The target was a UPF0033 domain-containing protein from Sutterellaceae.

Target sequence: MSETEARLHADQEISVDGKCPEPVLKSARALRGMQSGDILKVICLDPVSVHDLKAFSDQTGNALLAQETEEAAGAVHYIHWLRKR

Starting antibody Fv, numbered sequentially along each chain: VH: QVQLVQSGAEVKKPGSSVKVSCKASGGTFSRYPFSWVRQAPGQGLEWMGGITPKFGTTNYAQKFQGRVTITADESTSTAYMELSSLRSEDTAVYYCARGPPLPKRIINPIVGYFDIWGQGTTVTVSS VL: QSALTQPASVSASPGQSITISCTGTSSDIGGNNFVSWYQQHPGKAPKLLIFDVSKRPSGVSHRFSGSKSGNTASLTISGLQAEDEADYYCSSGVDINRLVFGTGTKVTVL

Modelled complex:
Amino acid sequence: MSETEARLHADQEISVDGKCPEPVLKSARALRGMQSGDILKVICLDPVSVHDLKAFSDQTGNALLAQETEEAAGAVHYIHWLRKR
Amino acid sequence: QVQLVQSGAEVKKPGSSVKVSCKASGGTFSRYPFSWVRQAPGQGLEWMGGITPKFGTTNYAQKFQGRVTITADESTSTAYMELSSLRSEDTAVYYCARGPPLPKRIINPIVGYFDIWGQGTTVTVSS
Amino acid sequence: QSALTQPASVSASPGQSITISCTGTSSDIGGNNFVSWYQQHPGKAPKLLIFDVSKRPSGVSHRFSGSKSGNTASLTISGLQAEDEADYYCSSGVDINRLVFGTGTKVTVL
Repeated sequence: MSETEARLHADQEISVDGKCPEPVLKSARALRGMQSGDILKVICLDPVSVHDLKAFSDQTGNALLAQETEEAAGAVHYIHWLRKR
Repeated sequence: QVQLVQSGAEVKKPGSSVKVSCKASGGTFSRYPFSWVRQAPGQGLEWMGGITPKFGTTNYAQKFQGRVTITADESTSTAYMELSSLRSEDTAVYYCARGPPLPKRIINPIVGYFDIWGQGTTVTVSS
Repeated sequence: QSALTQPASVSASPGQSITISCTGTSSDIGGNNFVSWYQQHPGKAPKLLIFDVSKRPSGVSHRFSGSKSGNTASLTISGLQAEDEADYYCSSGVDINRLVFGTGTKVTVL
């Protein structure tokens, strides 16, 4: 269990296999269905998601709590923790 | 055991820049995030921004975006903060501060707490 | 970004207990548990007393305790001693781009 997972819990989790702009679009869609203060965990394959979700957080006010990587089966996943505004 | 030693006091003119250094000794530099916090005379503490040295990831408080640049040199275990376009209200003590240790996979951590602080660097901006 | 609200000053006699409040909003204090408290003596750097709302780092006296309820965090100093006379600041780590400090509280030991 990561230190982030020990200190945060996700209220919803999504996986996004597509490239830009899919990580932002799917994160925005998921957040619309969530309550203020809920935490969304977003798991992406696209490394551009690190930049794009940071920009998304800055633009929308949904707080970005952490960004991390995870290696599984020879692939790098990019994990983003967002709190609904 | 772990110390953050900052560069000496500076007197600057309005419109100039200042670069403050923060050398970490007695510890592992790359495992920790570093932040810069300032305190104007008689005022409270104000977070300016931080860096994760291993990844070079920087985050800046909105107030300082565009004027502050935070860098790190892993080979010398030193973090730097440069503040440009100085004004008189930038007169303050500037602290570097170390956050909690990071797991290897953390690219961009939440700003949490600071357990080790530098001694502070006084920057005076006057005509 | 608005500072977290603290009382400007609190005073008490040696041996008494005091509580310092730190009030924010649902987006900072209410929304997370990354609340910390710092002690600052004149001319010195801040010293961490409490992190993650209620945890004490090694070497910090058990006289210091922290708690949070709603949008208000609290620091309690029990058995007040002369060396506790200092400024105290709360903070909340809001996200990767924001850490907000409180306005500061001067503690005077009478």

All structures and outcomes here came from a prediction model rather than from measurement, and real binding may differ.

## Variant 1: positions 59 and 108

Once heavy-chain N59→R and N108→Y were introduced, the predicted interaction with the target weakened. In the starting design, which served as the first template, N59 in CDR-H2 hydrogen-bonded to target K54. N108 in CDR-H3 packed against target Q67 and bonded to it through both backbone and side chain. The variant could not be placed reliably, so its contacts were unknown. Arginine near a lysine could be repelled, and tyrosine is much bulkier than asparagine, but neither explanation could be checked. The template was kept.

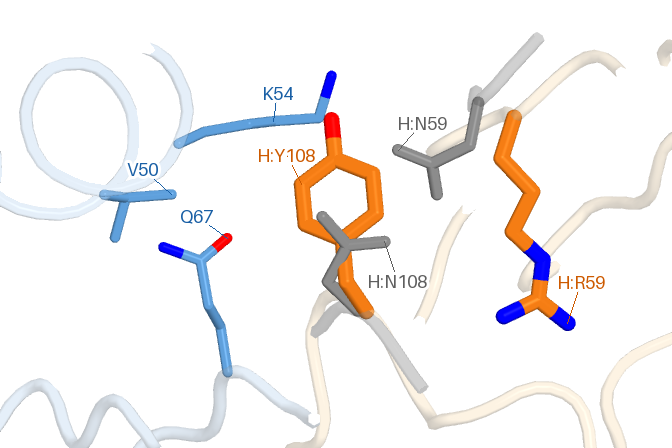
Heavy-chain N108→Y and N59→R with target V50, K54 and Q67, showing old side chains in gray, new ones in orange and target residues in blue. The close-ups each come from a single predicted structure, whose polar contacts are dashed; the text follows the consensus of the predictions, so the two can differ.

## Variant 2: positions 106 and 95

Heavy-chain I106→R with light-chain D95→E amounted to a downgrade in predicted binding. I106 had rested against target E68, and D95, in CDR-L3, against target A63. Arginine might in principle pair with that glutamate, but the model settled on no trustworthy arrangement of the complex, leaving the loss unexplained. Both mutations were dropped.

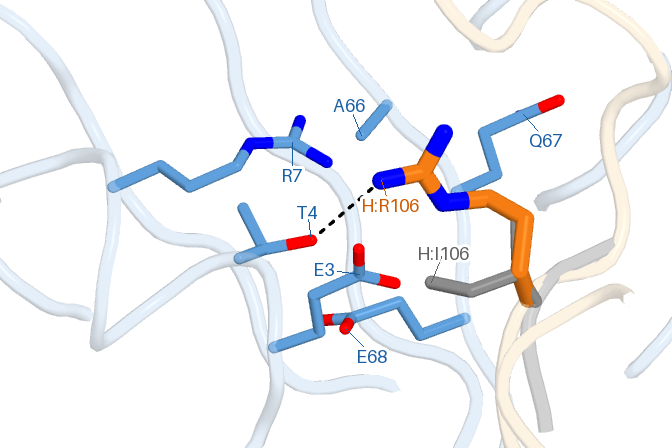
Heavy-chain I106→R with nearby target residues, including A66, Q67 and E68.

## Variant 3: positions 103 and 105

The heavy-chain P103→D, R105→Q form was predicted to grip the target more tightly. In CDR-H3, Q105 kept the backbone hydrogen bond to target T69 and packed against that residue, giving up arginine's second bond to T69 and its contact with target S2. D103 replaced proline's packing on target E3 with a negative charge close to that glutamate, ordinarily a liability. The contacts did not clearly account for the gain, and neither mutation could be credited alone. This variant became the template.

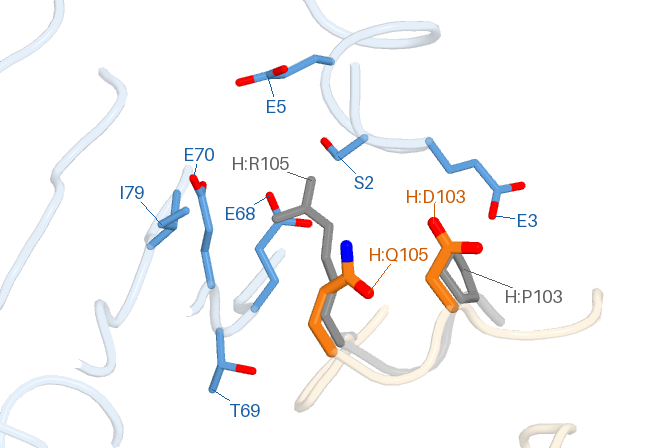
Heavy-chain R105→Q and P103→D with target residues including S2, E3 and T69.

## Variant 4: positions 107 and 110

For this binder, heavy-chain I107→L with I110→N hindered predicted binding. L107 still bonded to the backbone of target Q67 and lay along the strand from Q67 to T69, but no longer reached target V50. I110 had packed on target L65, whereas N110 found no stable partner. Light-chain I96 picked up a contact with target A66. The loss of two hydrophobic contacts plausibly outweighed that addition, and the template stood.

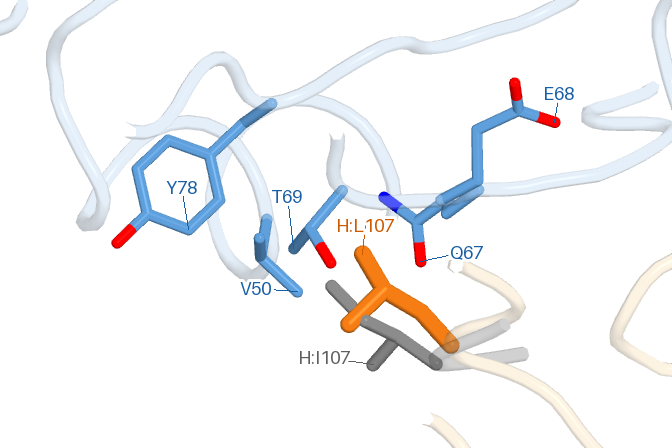
Heavy-chain I107→L with target V50, Q67, E68, T69 and Y78.

## Variant 5: position 104

With heavy-chain K104→R in place, the modelled interaction persisted essentially unaltered. Neither lysine nor arginine made a lasting contact with the target from this CDR-H3 position. Exchanging one positive side chain for another probably mattered little while it had no partner. The template retained K104.

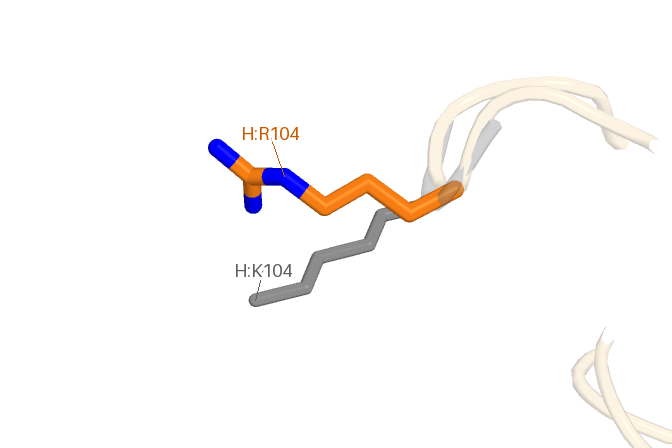
Heavy-chain K104→R, with no target residue close enough to be drawn.

## Variant 6: positions 101 and 110

Heavy-chain P101→T with I110→L counted as an upgrade to predicted binding. Threonine, like proline before it, only grazed target E3. L110 preserved the packing on target L65 and added a backbone hydrogen bond to it, one seen in the starting design but absent from the template. Leucine may have seated better against the target strand, or removing proline may have relaxed CDR-H3. Both mutations were carried forward.

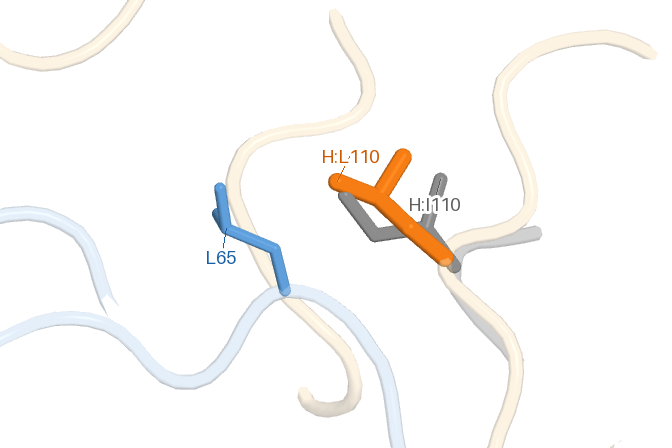
Heavy-chain I110→L beside target L65.

## Variant 7: positions 103 and 108

The binder carrying heavy-chain D103→I and N108→Y was expected to hold the target far less tightly. Despite its charge, D103 in this template hydrogen-bonded to the backbone of target E3 and packed on S2 and E3. Isoleucine kept only the E3 packing. Y108 retained the backbone bond to target Q67 and pressed against Q67 and K54, but lost asparagine's side-chain bond. Heavy-chain N59 also lost its bond to K54. Trading several polar bonds for bulk probably contributed to the fall, and the variant was discarded.

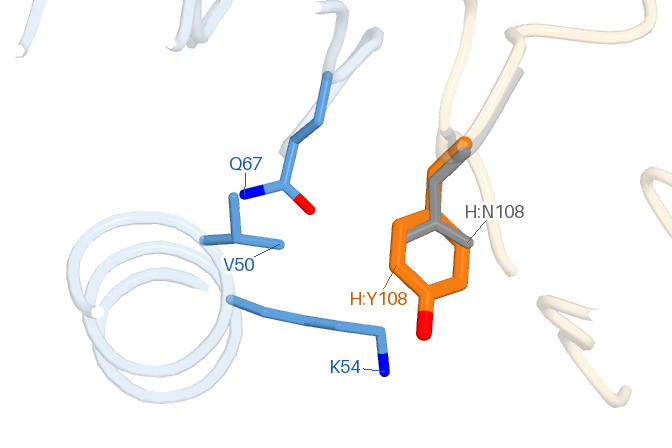
Heavy-chain N108→Y with target V50, K54 and Q67.

## Variant 8: positions 106 and 110

Heavy-chain I106→M together with L110→M worked against binding in the model. M106 packed on target E68, where isoleucine had only brushed T4, Q67 and E68. M110 reproduced leucine's packing and backbone bond with target L65. These contacts gave no reason for the decline, although methionine's flexibility can make it costlier to hold in place. The template was unchanged.

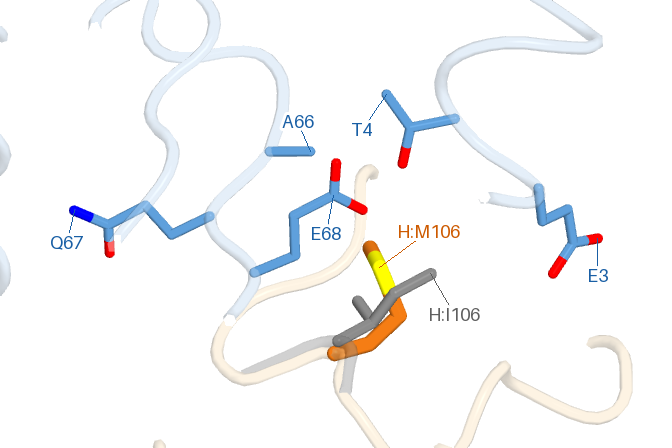
Heavy-chain I106→M with target E3, T4, A66, Q67 and E68.

## Variant 9: position 102

Once heavy-chain L102→S was introduced, the predicted interaction strengthened. Leucine had scarcely reached target E3, while serine hydrogen-bonded to target E68. Its CDR-H3 neighbours also gained contacts: D103 bonded to the backbone of target S2, and K104 both bonded to and packed on S2. A small hydroxyl side chain apparently suited this acidic surface and let the loop settle against the target's N-terminus. The gain belonged to this single mutation, which entered the template.

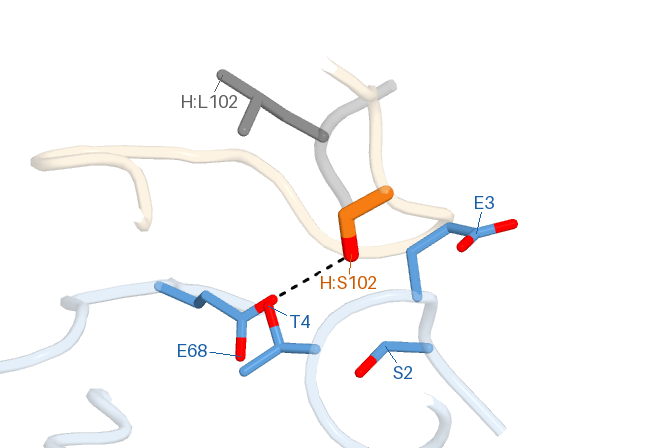
Heavy-chain L102→S with target S2, E3, T4 and E68, the old binder laid onto the new pose.

## Variant 10: positions 110 and 96

Heavy-chain L110→E with light-chain I96→V was a step down in computed binding. L110 had packed on target L8 and L65, and glutamate made no consistent contact. V96 in CDR-L3 kept the backbone bond to target L64 and the packing on K54 and L64, but fell short of L65. Light-chain D95 gained packing on target A63, while heavy-chain D103 lost its backbone bond to target S2 and Q105 its packing on target T69. Both mutations withdrew hydrophobic cover from L65, a likely cause of the loss. Neither was kept.

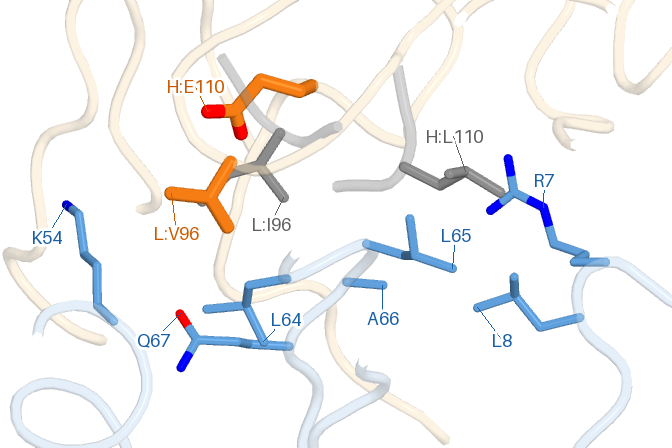
Light-chain I96→V and heavy-chain L110→E with target residues including L8, K54, L64 and L65.

## Variant 11: positions 104 and 99

The form with heavy-chain K104→R and light-chain L99→F had a tighter predicted grip. Unlike in variant 5, position 104 now lay at the interface, where lysine formed salt bridges with target E5 and E70. Arginine kept both, along with the hydrogen bond to target S2, and added a bridge to E68. It also came near the like-charged target K41 and stopped packing on S2 and I79. Elsewhere, heavy-chain D103 lost its backbone bond to S2, and light-chain D52 its packing on target R7.

Arginine's broad guanidinium group plausibly suited the cluster of three glutamates. Light-chain position 99 stayed clear of the target with either side chain, but an indirect contribution could not be excluded. Both mutations joined the template.

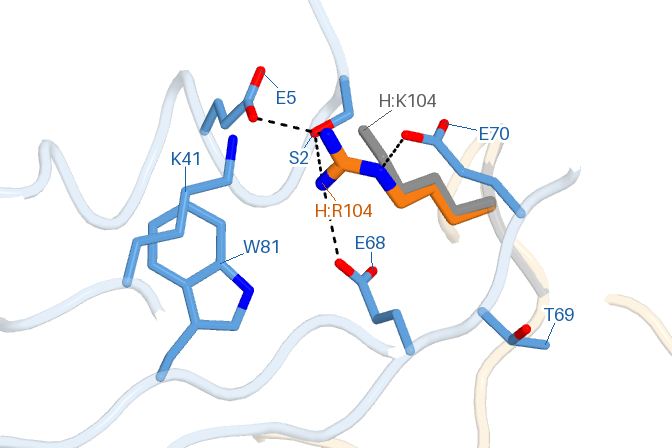
Heavy-chain K104→R with target residues including S2, E5, K41, E68 and E70.

## Variant 12: positions 59 and 105

For this binder, heavy-chain N59→E with Q105→Y severely hindered predicted binding. E59 formed a salt bridge with target K54, which asparagine now hardly touched. Y105 kept the backbone bond to target T69 but lost glutamine's packing there, and heavy-chain N108 stopped packing on target Q67. A looser fit along the strand may have outweighed the new salt bridge, though these changes seemed small for so large a drop. The template stood.

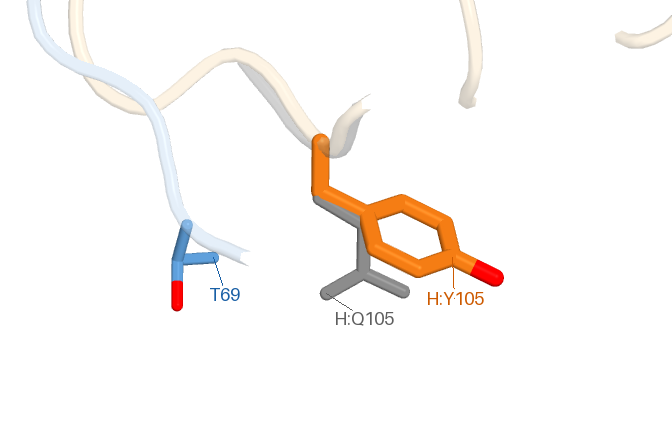
Heavy-chain Q105→Y beside target T69.

## Variant 13: position 108

After heavy-chain N108→T was made, the modelled interaction weakened. Threonine matched all of asparagine's contacts with target Q67: the backbone bond, the side-chain bond and the packing. The contacts therefore did not explain the result. Asparagine's amide may offer better geometry than a hydroxyl on a shorter, branched side chain. N108 was retained.

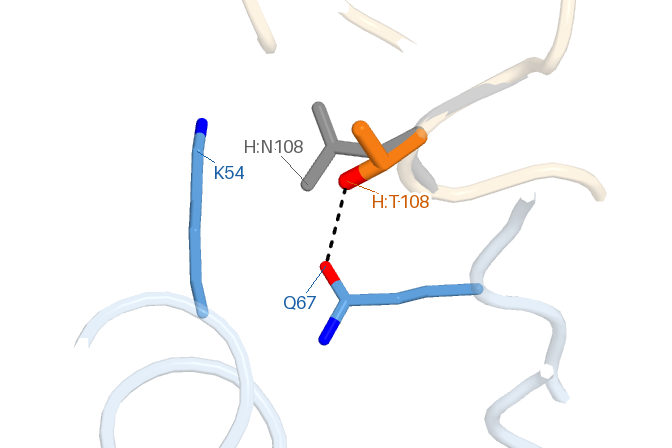
Heavy-chain N108→T with target K54 and Q67.

## Variant 14: positions 103 and 108

Heavy-chain D103→E with N108→S came out as a downgrade to expected binding. D103 had packed on target S2, whereas the longer glutamate only skimmed M1 and S2. Serine, like threonine, preserved the bonds and packing with target Q67. The loss could have come from the weaker N-terminal contact, from again replacing the amide at 108, or from both. The variant was set aside.

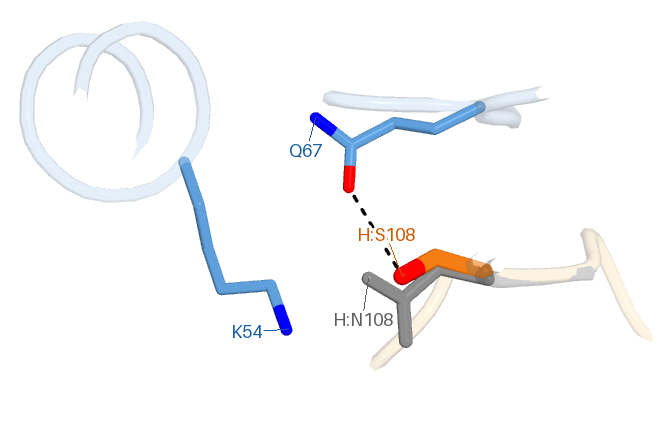
Heavy-chain N108→S with target K54 and Q67.

## Variant 15: positions 108 and 95

The heavy-chain N108→D, light-chain D95→N form gripped the target much less tightly in the model. D108 gained a salt bridge to target K54 and kept the backbone bond and packing with Q67, but lost the side-chain bond. Light-chain position 95 remained in marginal contact with target A63, L64 and L65. Aspartate lacks asparagine's side-chain hydrogen-bond donor, which again suggested a preference for the amide, though the light-chain mutation may have shared the cost. Neither was adopted.

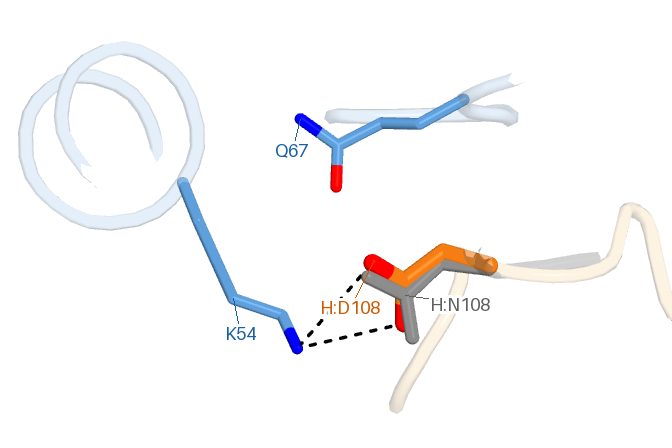
Heavy-chain N108→D with target K54 and Q67.

## Variant 16: positions 101 and 104

Heavy-chain T101→P with R104→K, both returns to starting residues, greatly hindered predicted binding. Lysine packed on target S2, E68 and E70 and kept the E70 salt bridge, but lost the bridges to E5 and E68 and the hydrogen bond to S2. Position 101 still only grazed target E3, and heavy-chain F55 in CDR-H2 came away from target T69. The result fitted a preference for arginine in the acidic cluster, although proline may also have constrained the loop. The template was kept.

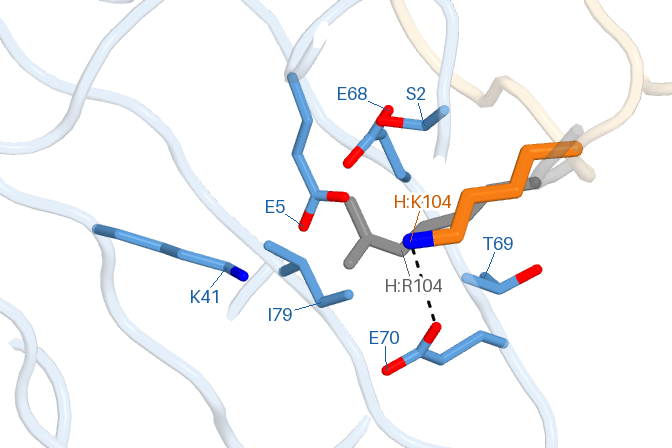
Heavy-chain R104→K with target residues including S2, E5, E68 and E70.

## Variant 17: positions 101 and 95

Once heavy-chain T101→S and light-chain D95→F were introduced, the predicted interaction weakened sharply. S101 stayed at the fringe of target E3. F95 lost even aspartate's slight contact with target A63 to L65, and neighbouring light-chain I96 lost its backbone bond to target L64 and its packing on K54. Heavy-chain F55 also left target T69. The aromatic ring may have displaced CDR-L3, though its effect was not isolated. Both mutations were dropped.

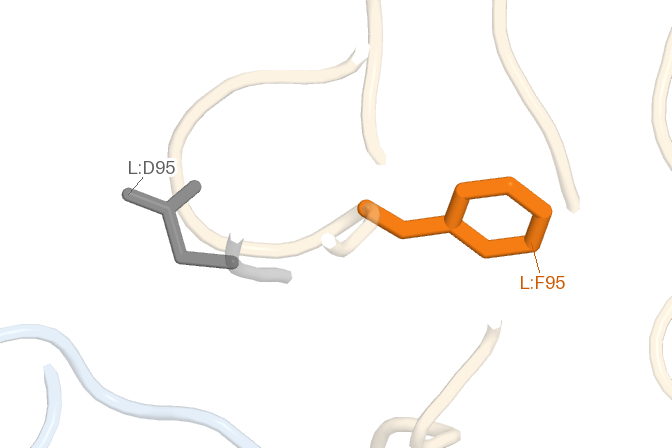
Light-chain D95→F, with the old binder laid onto the new pose and no target residue close enough to be drawn.

## The final template

Variant 11 was the best design overall, with a confidently modelled interface and far better predicted binding than the start. It carried heavy-chain P101→T, L102→S, P103→D, K104→R, R105→Q and I110→L, plus light-chain L99→F.

Final sequence: VH: QVQLVQSGAEVKKPGSSVKVSCKASGGTFSRYPFSWVRQAPGQGLEWMGGITPKFGTTNYAQKFQGRVTITADESTSTAYMELSSLRSEDTAVYYCARGPTSDRQIINPLVGYFDIWGQGTTVTVSS VL: QSALTQPASVSASPGQSITISCTGTSSDIGGNNFVSWYQQHPGKAPKLLIFDVSKRPSGVSHRFSGSKSGNTASLTISGLQAEDEADYYCSSGVDINRFVFGTGTKVTVL

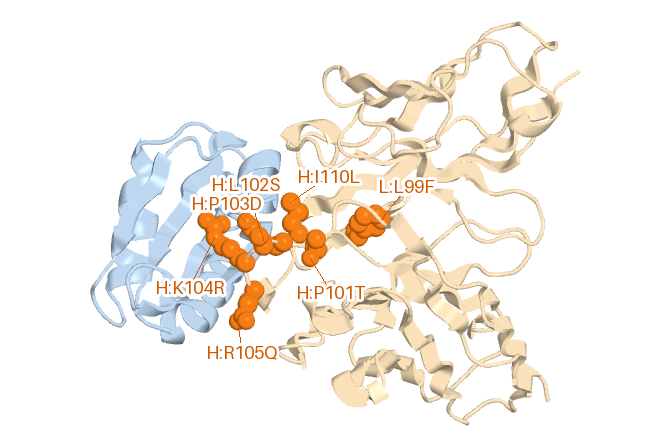
The whole final complex, with the target in pale blue, the binder in pale orange and side chains that differ from the start as orange spheres.

## What the predictions favored

The predictions favored a binder that paired its backbone with the target strand from L64 to T69. Heavy-chain Q105 bonded to T69, I107 and N108 to Q67, and L110 to L65, while light-chain I96 bonded to L64. Hydrophobic side chains flanked this pairing, with I107 reaching target V50, L110 reaching L8 and I96 covering L65. Light-chain F34 and heavy-chain Y113 packed on target R7, which also formed a salt bridge with light-chain D52, but these positions were never varied.

At the target's acidic patch of E5, E68 and E70, the model preferred a small hydrogen-bonding serine at heavy-chain 102 and arginine at 104, the latter only in a loop that already reached the patch. Aspartate at 103 sat against target S2, and the neutral amide of N108 fared better beside target Q67 than any replacement tried.

Designs fared worse with polar or charged residues at heavy-chain 110, less hydrophobic reach at heavy-chain 107 or light-chain 96, or aromatic rings at heavy-chain 105 and 108 or light-chain 95. All of these were tested in pairs, so the individual costs remained uncertain. New salt bridges to target K54 did not rescue either variant that made them, and the predictions favored preserving a close fit along the strand over adding such a charge pair.